This site on a GntR family transcriptional regulator from Pseudomonadota poses a mixed chemical problem. A binder must satisfy the backbone hydrogen-bonding groups of an exposed strand, cover the hydrophobic side chains of a neighbouring helix, and accommodate the charges around them.

The target sequence is: MRVRVLDAQPVLAEHIWLPLTRFRALLDINLDQEGQLLYPIYEKACGQVVAYAEETLTAESVDEVHAGLLQVPVDSPVMVIERLARDCAGTPLEWRCSRGAAELFRYHVDIR

The starting antibody Fv is: VH: QVQLQESGPGLVKPSETLSLTCTVSGGLDPRDQYSWIRQPPGKGLEWIGYIYLYEDPTYNPSLKSRVTISVDTAKNQFSLNLNSVTAADTAVYYCAREGFRIILRKPIKNFDIVWGQGTPVTVSS VL: DIVMTQSPLSLPVTPGEPASMSCRSSQSLLNYSGKNLLDWYLQKPGQSPQLLIYLASKRVSGVSDRFSGSGSGTNFTLKISRVEAEDVGVYYCMQFGDNHYTFGPGTKVDIK

The predicted pose of the binder on its target:
């Protein structure tokens, strides 16, 4: 199996906002592990279950901060995904903004 | 640094509506929680409610029938209306903002809770 | 509705000596994952409240290690190992376990 050079490069730069009232328990949980899935942690540590989400997809030229996080040149094309995840009652649980370099990131949708 | 400033009349007559506004430097963020809290003279703190932009507010059940919290994104303000006030509504009123942000891969967890200075309101004839 | 009580309501202290105060809730504040959904705030004279302790026992960054929180379920304690003049003020516990905020009545700490 060949490891791609891209596996050492960040694919996504993600900023997450959470209601502190519901997610205070995350303050003392280590979230920096590679491959860590957050939604199972939300349930296990906070009792919060994501039921559905709305996403907005855009494209932009990357700024200096995100160019550093993604290890790409400033002004490189990036895809931007803004997500608002909600519980079954429709209450906001997670705002997420994910940036991926256009060369490395694919967004796939199966429309029925 | 984000700063919050309450404004509104310091004196309100009984049975009228108390209206306060909180101005947020740097603007409102849909991902932050904006709250109203009050403190009657010589007494403890009482949470009134909170709001996220574009979402329905959450209110203290003891006040829910009389309170409305609203947002004006164009003015960077959120507001409190409390109907049918009595002397029991005399208090210092605070606005507050809290946020919780995580940056993955550069694992930074930040939270902050920022309060305004408070504005005294007296309900009197 | 969750009722919060604190004792004592007034706590005269001598600088350099320890101080202790308690907070009690009418219902358990343990969440799904065994975390206590209780914070401690200090309101110094003429100031807005500031968070000292979250999740019953965790100090906010920059808070002196003279402050310690303990307890679980319905009974909680805040201790100051050596009182300083700057510790004067009203200490509030606050629960958020029902997605509403409820403050206790406060313990006023003042120098004898």
């Amino acid at each position: 199996m060949r490891v791609r050079v891209l596996d050492a490069q960040p694919v996504l730069a993600e900023h997450i906002w959470l209601p502190l009232t519901r997610f205070r328990a995350l303050l003392d949980i280590n979230l920096d592990q590679e491959g860590q899935l957050l939604y199972p942690i939300y349930e296990k540590a906070c009792g919060q279950v994501v039921a559905y989400a709305e996403e907005t997809l855009t494209a932009e030229s990357v700024d200096e901060v995100h160019a550093g996080l993604l290890q790409v040149p400033v002004d490189s094309p990036v895809m931007v995904i803004e997500r608002l995840a909600r519980d079954c009652a429709g209450t906001p649980l997670e705002w997420r903004c994910s940036r991926g370099a256009a060369e490395l990131f694919r967004y796939h949708v199966d429309i029925r | 640094q984000v700063q919050l400033q309450e404004s509104g009349p310091g004196l309100v007559k009984p049975s009228e509506t108390l209206s306060l506004t909180c101005t947020v430097s740097g603007g409102l963020d849909p991902r932050d929680q904006y709250s109203w809290i009050r403190q009657p003279p010589g007494k403890g703190l009482e949470w009134i409610g909170y709001i996220y932009l574009y979402e329905d507010p959450t209110y203290n059940p003891s006040l829910k029938s009389r309170v409305t919290i609203s947002v004006d994104t164009a003015k960077n303000q959120f507001s409190l209306n409390l109907n049918s006030v009595t002397a029991a509504d005399t208090a210092v009123y605070y606005c507050a903002r809290e946020g919780f942000r995580i940056i993955l891969r550069k694992p930074i967890k930040n939270f902050d809770i920022v309060w305004g200075q408070g504005t005294p309101v007296t309900v009197s004839s | 509705d969750i009722v919060m009580t604190q004792s004592p309501l007034s706590l005269p202290v001598t600088p350099g000596e320890p101080a202790s105060m308690s907070c009690r809730s009418s219902q358990s504040l343990l969440n799904y994952s065994g975390k206590n959904l209780l914070d401690w705030y200090l309101q110094k004279p003429g100031q807005s409240p500031q968070l000292l302790i979250y999740l019953a026992s965790k100090r906010v960054s920059g808070v002196s290690d003279r402050f310690s929180g303990s307890g679980s379920g319905t009974n909680f304690t805040l201790k100051i190992s050596r009182v300083e003049a700057e510790d004067v003020g009203v200490y509030y516990c606050m629960q958020f376990g029902d997605n509403h905020y409820t403050f206790g009545p406060g313990t006023k700490v003042d120098i004898k």

All structures and outcomes here come from computation, and no affinity has been measured. Numbering is sequential along each chain; binder residues carry VH or VL, and unmarked residues belong to the target. Each trial is compared with the parent, the best design so far.

Q: What happens with VH tyrosine 52 to phenylalanine, phenylalanine 100 to leucine and lysine 109 to isoleucine, plus VL phenylalanine 96 to arginine?

A: Predicted affinity falls sharply. In the parent's CDR-H3, VH Phe100 nestles among Leu18, Leu20, Phe23, Leu26 and Leu27, while VH Lys109 hydrogen-bonds to the backbone of Leu26, Leu27 and Ile29. An isoleucine side chain cannot supply those bonds, but the variant has no reliable pose, so the cause is uncertain.

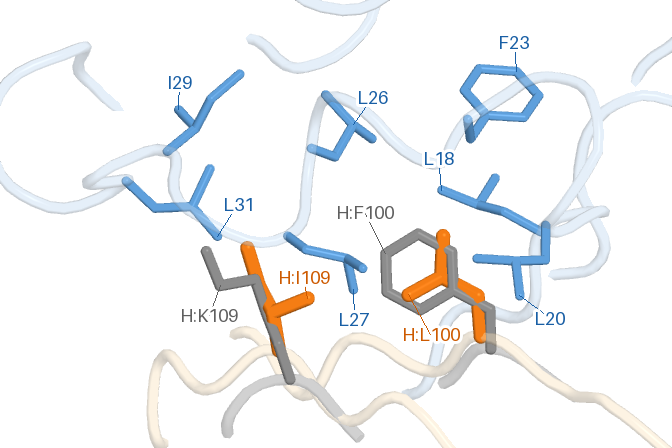
VH phenylalanine 100 to leucine and lysine 109 to isoleucine near Leu20, Phe23 and Leu27, with old side chains gray, new ones orange and target residues blue. Each close-up shows one of several predicted models, with close polar atoms joined by dashes; some don't hold up in repeat predictions, and the text doesn't count them.

Q: How does the design fare with VH glutamate 55 to tyrosine and arginine 101 to threonine?

A: It is predicted to bind far worse. VH Glu55 in CDR-H2 forms a salt bridge with Arg86, and VH Arg101 lies against Trp17. Removing that negative charge and shortening the arginine could both hurt, though the variant cannot be placed with confidence.

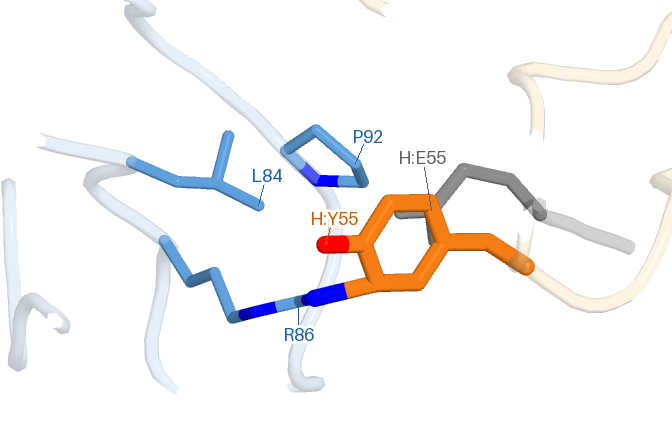
VH glutamate 55 to tyrosine beside Leu84, Arg86 and Pro92.

Q: What follows from VH glutamine 33 to tyrosine with VL phenylalanine 96 to tyrosine?

A: Computed binding is about unchanged, and the parent stays. VH residue 33 trades a hydrogen bond to Thr21 for packing against Pro19. VL residue 96 leaves Arg24 and only grazes Thr21. Gains and losses may roughly cancel.

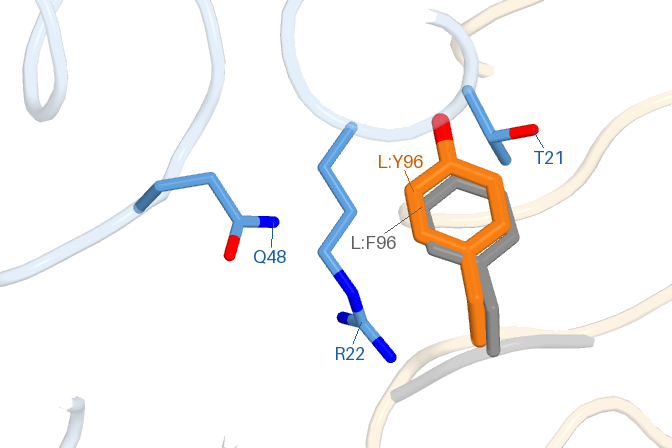
VL phenylalanine 96 to tyrosine near Thr21 and Arg22, with the parent laid onto the new pose.

Q: What about VH glutamate 55 to aspartate with VL serine 33 to phenylalanine?

A: The modelled interaction gets much weaker. Aspartate has less reach toward Arg86, and phenylalanine lacks the hydroxyl of VL Ser33, a residue that hydrogen-bonds to the Ala45 backbone. With no dependable pose, both explanations remain guesses.

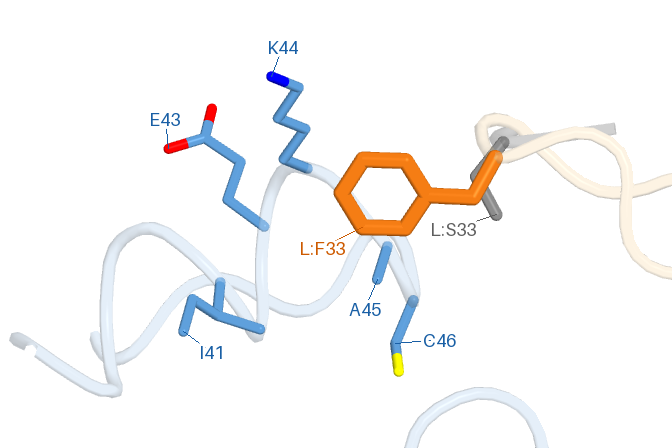
VL serine 33 to phenylalanine near Lys44 and Ala45, with the variant laid onto the parent's pose.

Q: What is the effect of VH tyrosine 52 to phenylalanine and proline 107 to lysine?

A: Predicted affinity rises, and this becomes the parent. VH Phe52 keeps the ring's contacts with Pro19 and Trp95, suggesting that this nonpolar patch needs no hydroxyl. VH Lys107 rests against Asp32 as proline did, now offering a complementary charge. VL Tyr101 also gains a hydrogen bond to Arg24. Neither mutation can be credited alone.

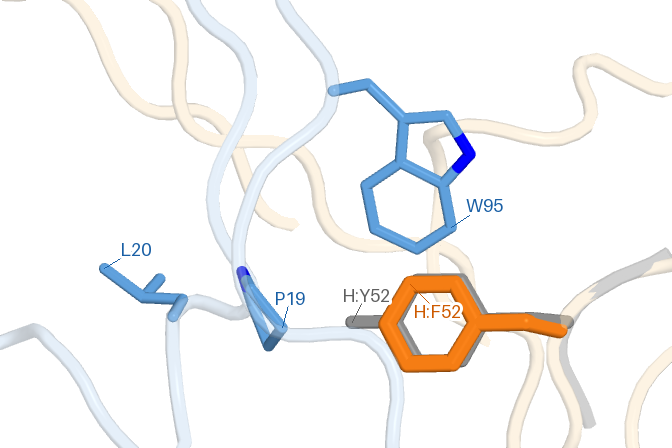
VH tyrosine 52 to phenylalanine beside Pro19, Leu20 and Trp95.

Q: How do VH glutamate 98 to aspartate and VL phenylalanine 96 to serine perform?

A: Computed binding goes down steeply. VH Asp98 adds hydrogen bonds to Leu20 and Thr21, but VL Ser96 loses the ring's packing against Arg24. The binder shifts, VH Gln33 lets go of Thr21, and VH Leu104 stops packing against Glu14 and Ile16. The local gains apparently cannot repay the wider disturbance.

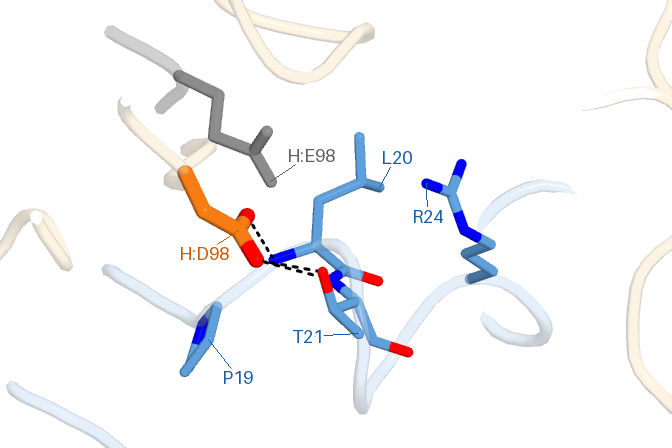
VH glutamate 98 to aspartate near Pro19, Leu20, Thr21 and Arg24.

Q: What comes of VH arginine 31 to proline with VL lysine 35 to arginine?

A: The pair is predicted to weaken binding greatly. VH Pro31 still meets Trp17 and Trp95, and VL Arg35 keeps the Asp28 salt bridge while reaching Ile29. VL Tyr101 loses its bond to Arg24, but the contacts do not explain so large a drop.

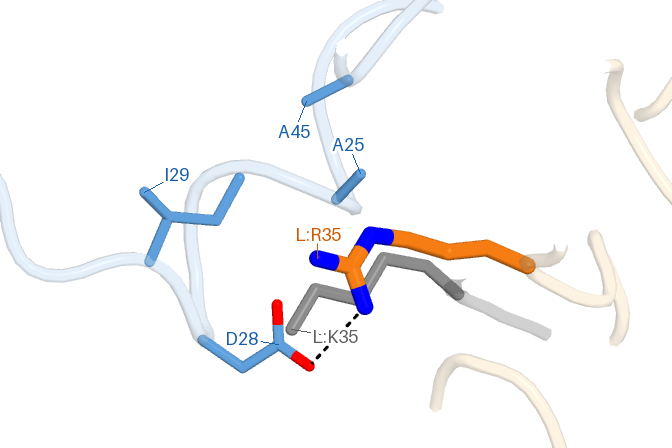
VL lysine 35 to arginine beside Ala25, Asp28 and Ile29.

Q: What if a trial combines VH phenylalanine 52 to tryptophan and VL serine 33 to phenylalanine?

A: The variant is predicted to bind worse. The larger VH ring finds only the same partners, Pro19 and Trp95. VL Phe33 leans on Lys44 and Ala45 but forfeits the bond to the Ala45 backbone, so this helix end may prefer a small polar neighbour.

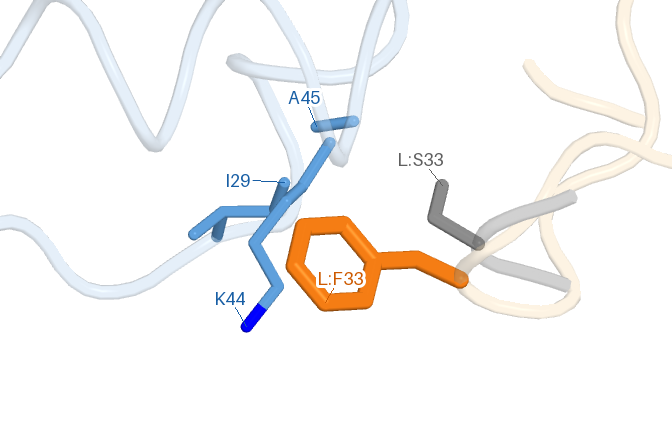
VL serine 33 to phenylalanine near Ile29, Lys44 and Ala45.

Q: Where do VH glutamate 55 to aspartate and arginine 105 to isoleucine lead?

A: Predicted affinity falls. In this model VH Asp55 stays against Pro92 but loses the Arg86 salt bridge. VH Ile105 touches Leu69 and gives up arginine's hydrogen bond to the Leu12 backbone. Either polar loss could contribute.

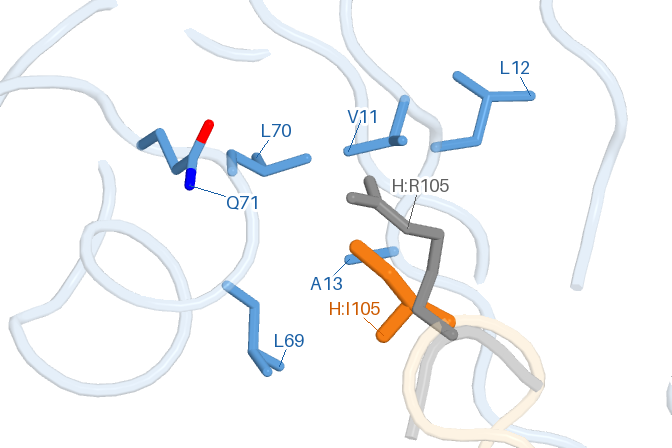
VH arginine 105 to isoleucine near Leu12, Ala13 and Leu69.

Q: What results from VH arginine 31 to valine, arginine 101 to tyrosine and arginine 105 to valine, plus VL methionine 94 to glutamine?

A: The modelled interaction gets far weaker. VH Val31 packs more widely around Trp17 and Trp95, yet VH residues 101 and 105 lose their hydrogen bonds to His15 and Leu12, respectively. VH Glu55 switches from Arg86 to Arg22, and VL residue 94 loses a marginal touch on Arg24. Extra packing seems a poor exchange for these polar contacts.

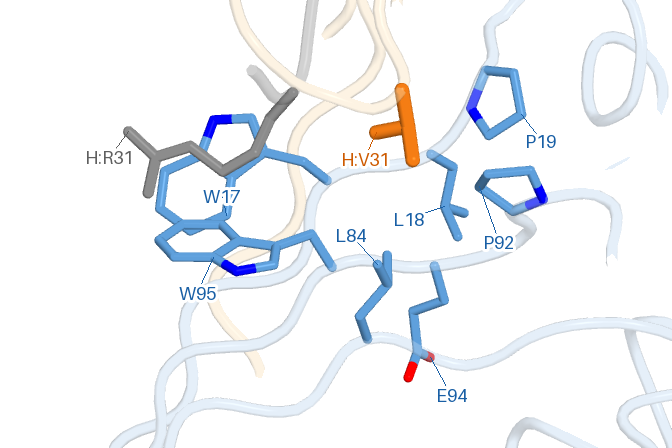
VH arginine 31 to valine among Trp17, Pro19, Pro92 and Trp95.

Q: How does the design respond to VH aspartate 32 to arginine and arginine 105 to asparagine?

A: Computed binding goes up, and both mutations are carried forward. VH Asn105 keeps the bond to the Leu12 backbone, adds another to the Glu14 backbone and lies against Ala13. Its short amide, both donor and acceptor, plausibly suits the strand edge. VH Arg32, like the aspartate, makes no lasting target contact, though it may act indirectly.

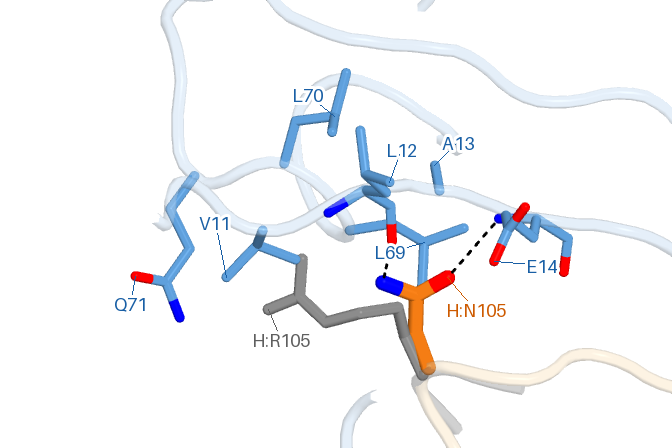
VH arginine 105 to asparagine beside Leu12, Ala13 and Glu14.

Q: What happens with VH phenylalanine 100 to isoleucine and arginine 101 to tyrosine, plus VL tyrosine 32 to valine and phenylalanine 96 to alanine?

A: The set is predicted to strengthen binding and gives the new parent. VH Ile100 loses Leu26 but retains the other hydrophobic partners and the backbone bond with Leu18. VH Tyr101 keeps Trp17 and the His15 hydrogen bond, and adds packing against His15. VL residue 32 moves from Gly47 to Cys46, while VL Ala96 still meets Arg24. A snugger fit along the strand may help, but no mutation is isolated.

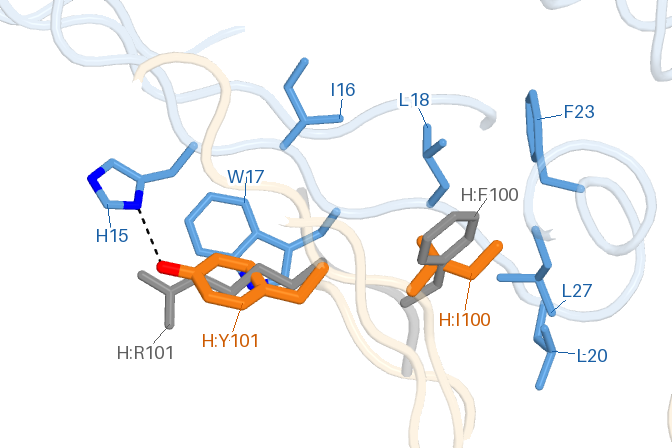
VH phenylalanine 100 to isoleucine and arginine 101 to tyrosine near His15, Trp17, Leu18 and Phe23.

Q: What about VH arginine 32 to tyrosine, isoleucine 100 to tyrosine and leucine 104 to isoleucine, plus VL alanine 96 to glutamate?

A: Predicted affinity falls a long way. VH Tyr100 leaves the hydrophobic patch for Trp17, which VH Tyr32 also contacts. VH Ile104 moves to His15, and VL Glu96 to Thr21. VH residues 100, 104 and 105 all lose their bonds to the target backbone, perhaps because the patch cannot house a tyrosine hydroxyl and the loop is displaced.

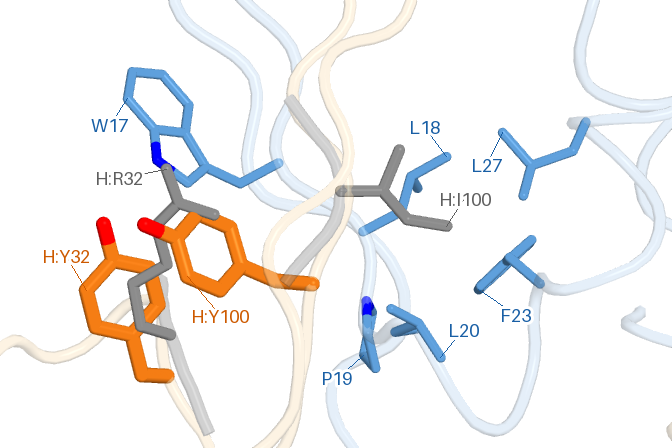
VH isoleucine 100 to tyrosine and arginine 32 to tyrosine near Trp17, Leu18 and Leu20.

Q: What follows from VH glycine 99 to tyrosine, isoleucine 103 to tryptophan and leucine 104 to isoleucine, plus VL aspartate 39 to isoleucine?

A: This design is predicted to bind worse. VH Trp103 extends from His15 to Val65 and Leu69, whereas VH Tyr99, like glycine, only brushes the target. VH Ile104 keeps its backbone bond but loses Leu38, and VL Ile39 replaces the Arg24 salt bridge with simple packing. Those losses probably outweigh the new contacts.

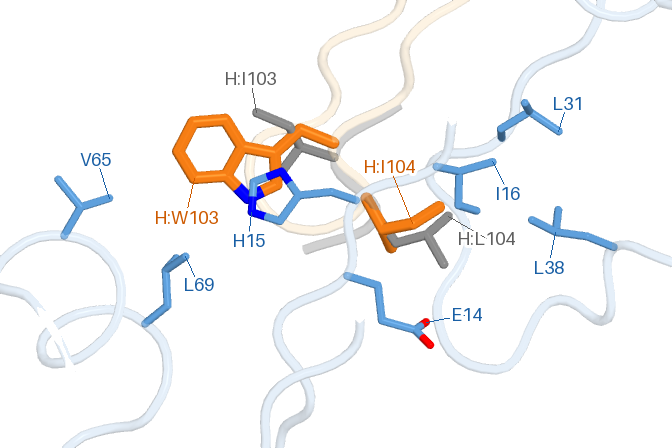
VH leucine 104 to isoleucine and isoleucine 103 to tryptophan near His15, Ile16, Leu38 and Leu69.

Q: What is the effect of VH glutamate 55 to aspartate with VL lysine 35 to arginine?

A: The modelled interaction holds about steady, so the parent is kept. The salt bridges to Arg86 and Asp28 both survive, showing that aspartate can reach in this setting. The added contact of VL Arg35 with Ile29 brings no evident benefit.

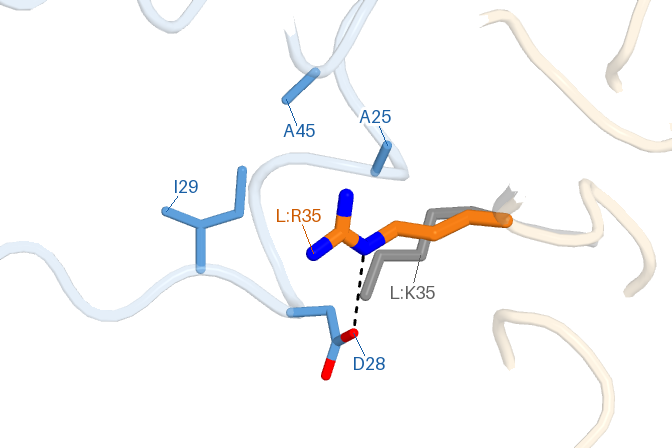
VL lysine 35 to arginine near Ala25, Asp28 and Ile29.

The best design overall is predicted to bind far better than the start. It carries VH Arg32, Phe52, Ile100, Tyr101, Asn105 and Lys107, together with VL Val32 and Ala96.

Its sequence is: VH: QVQLQESGPGLVKPSETLSLTCTVSGGLDPRRQYSWIRQPPGKGLEWIGYIFLYEDPTYNPSLKSRVTISVDTAKNQFSLNLNSVTAADTAVYYCAREGIYIILNKKIKNFDIVWGQGTPVTVSS VL: DIVMTQSPLSLPVTPGEPASMSCRSSQSLLNVSGKNLLDWYLQKPGQSPQLLIYLASKRVSGVSDRFSGSGSGTNFTLKISRVEAEDVGVYYCMQAGDNHYTFGPGTKVDIK

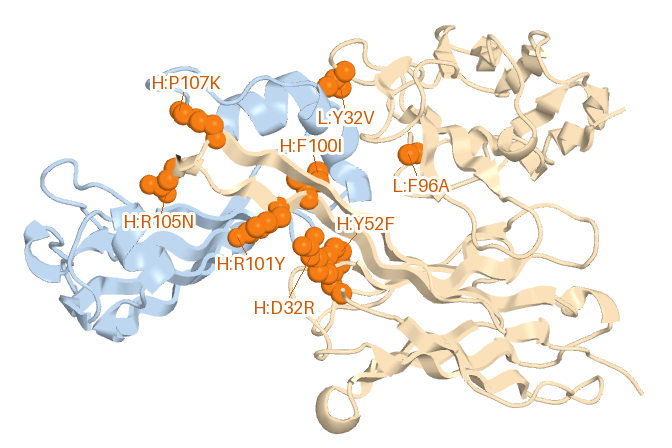
The whole final complex, with the target pale blue, the binder pale orange and side chains that differ from the start as orange spheres.

The predictions favor a CDR-H3 that pairs with the target strand, the backbones of VH residues 100, 102 and 104 bonding to Leu18, Ile16 and Glu14. They favor isoleucine or phenylalanine at VH 100 for the patch around Leu20 and Phe23, leucine at VH 104 to reach Leu38, and a hydrogen-bonding side chain such as asparagine at VH 105. Tyrosine at VH 101 can cover His15 and Trp17, although it appears in a losing combination too.

Around that core, the models favor phenylalanine at VH 52, a small polar residue at VL 33 and lysine at VH 109 for the helix backbone. Charges are best matched, with acids at VH 55 and VL 39 facing Arg86 and Arg24, and a base at VL 35 facing Asp28. Because the mutations come in groups, these preferences are inferences. The predictions argue against tyrosine at VH 100, nonpolar residues at VH 105, and extra packing bought at the cost of backbone hydrogen bonds or salt bridges.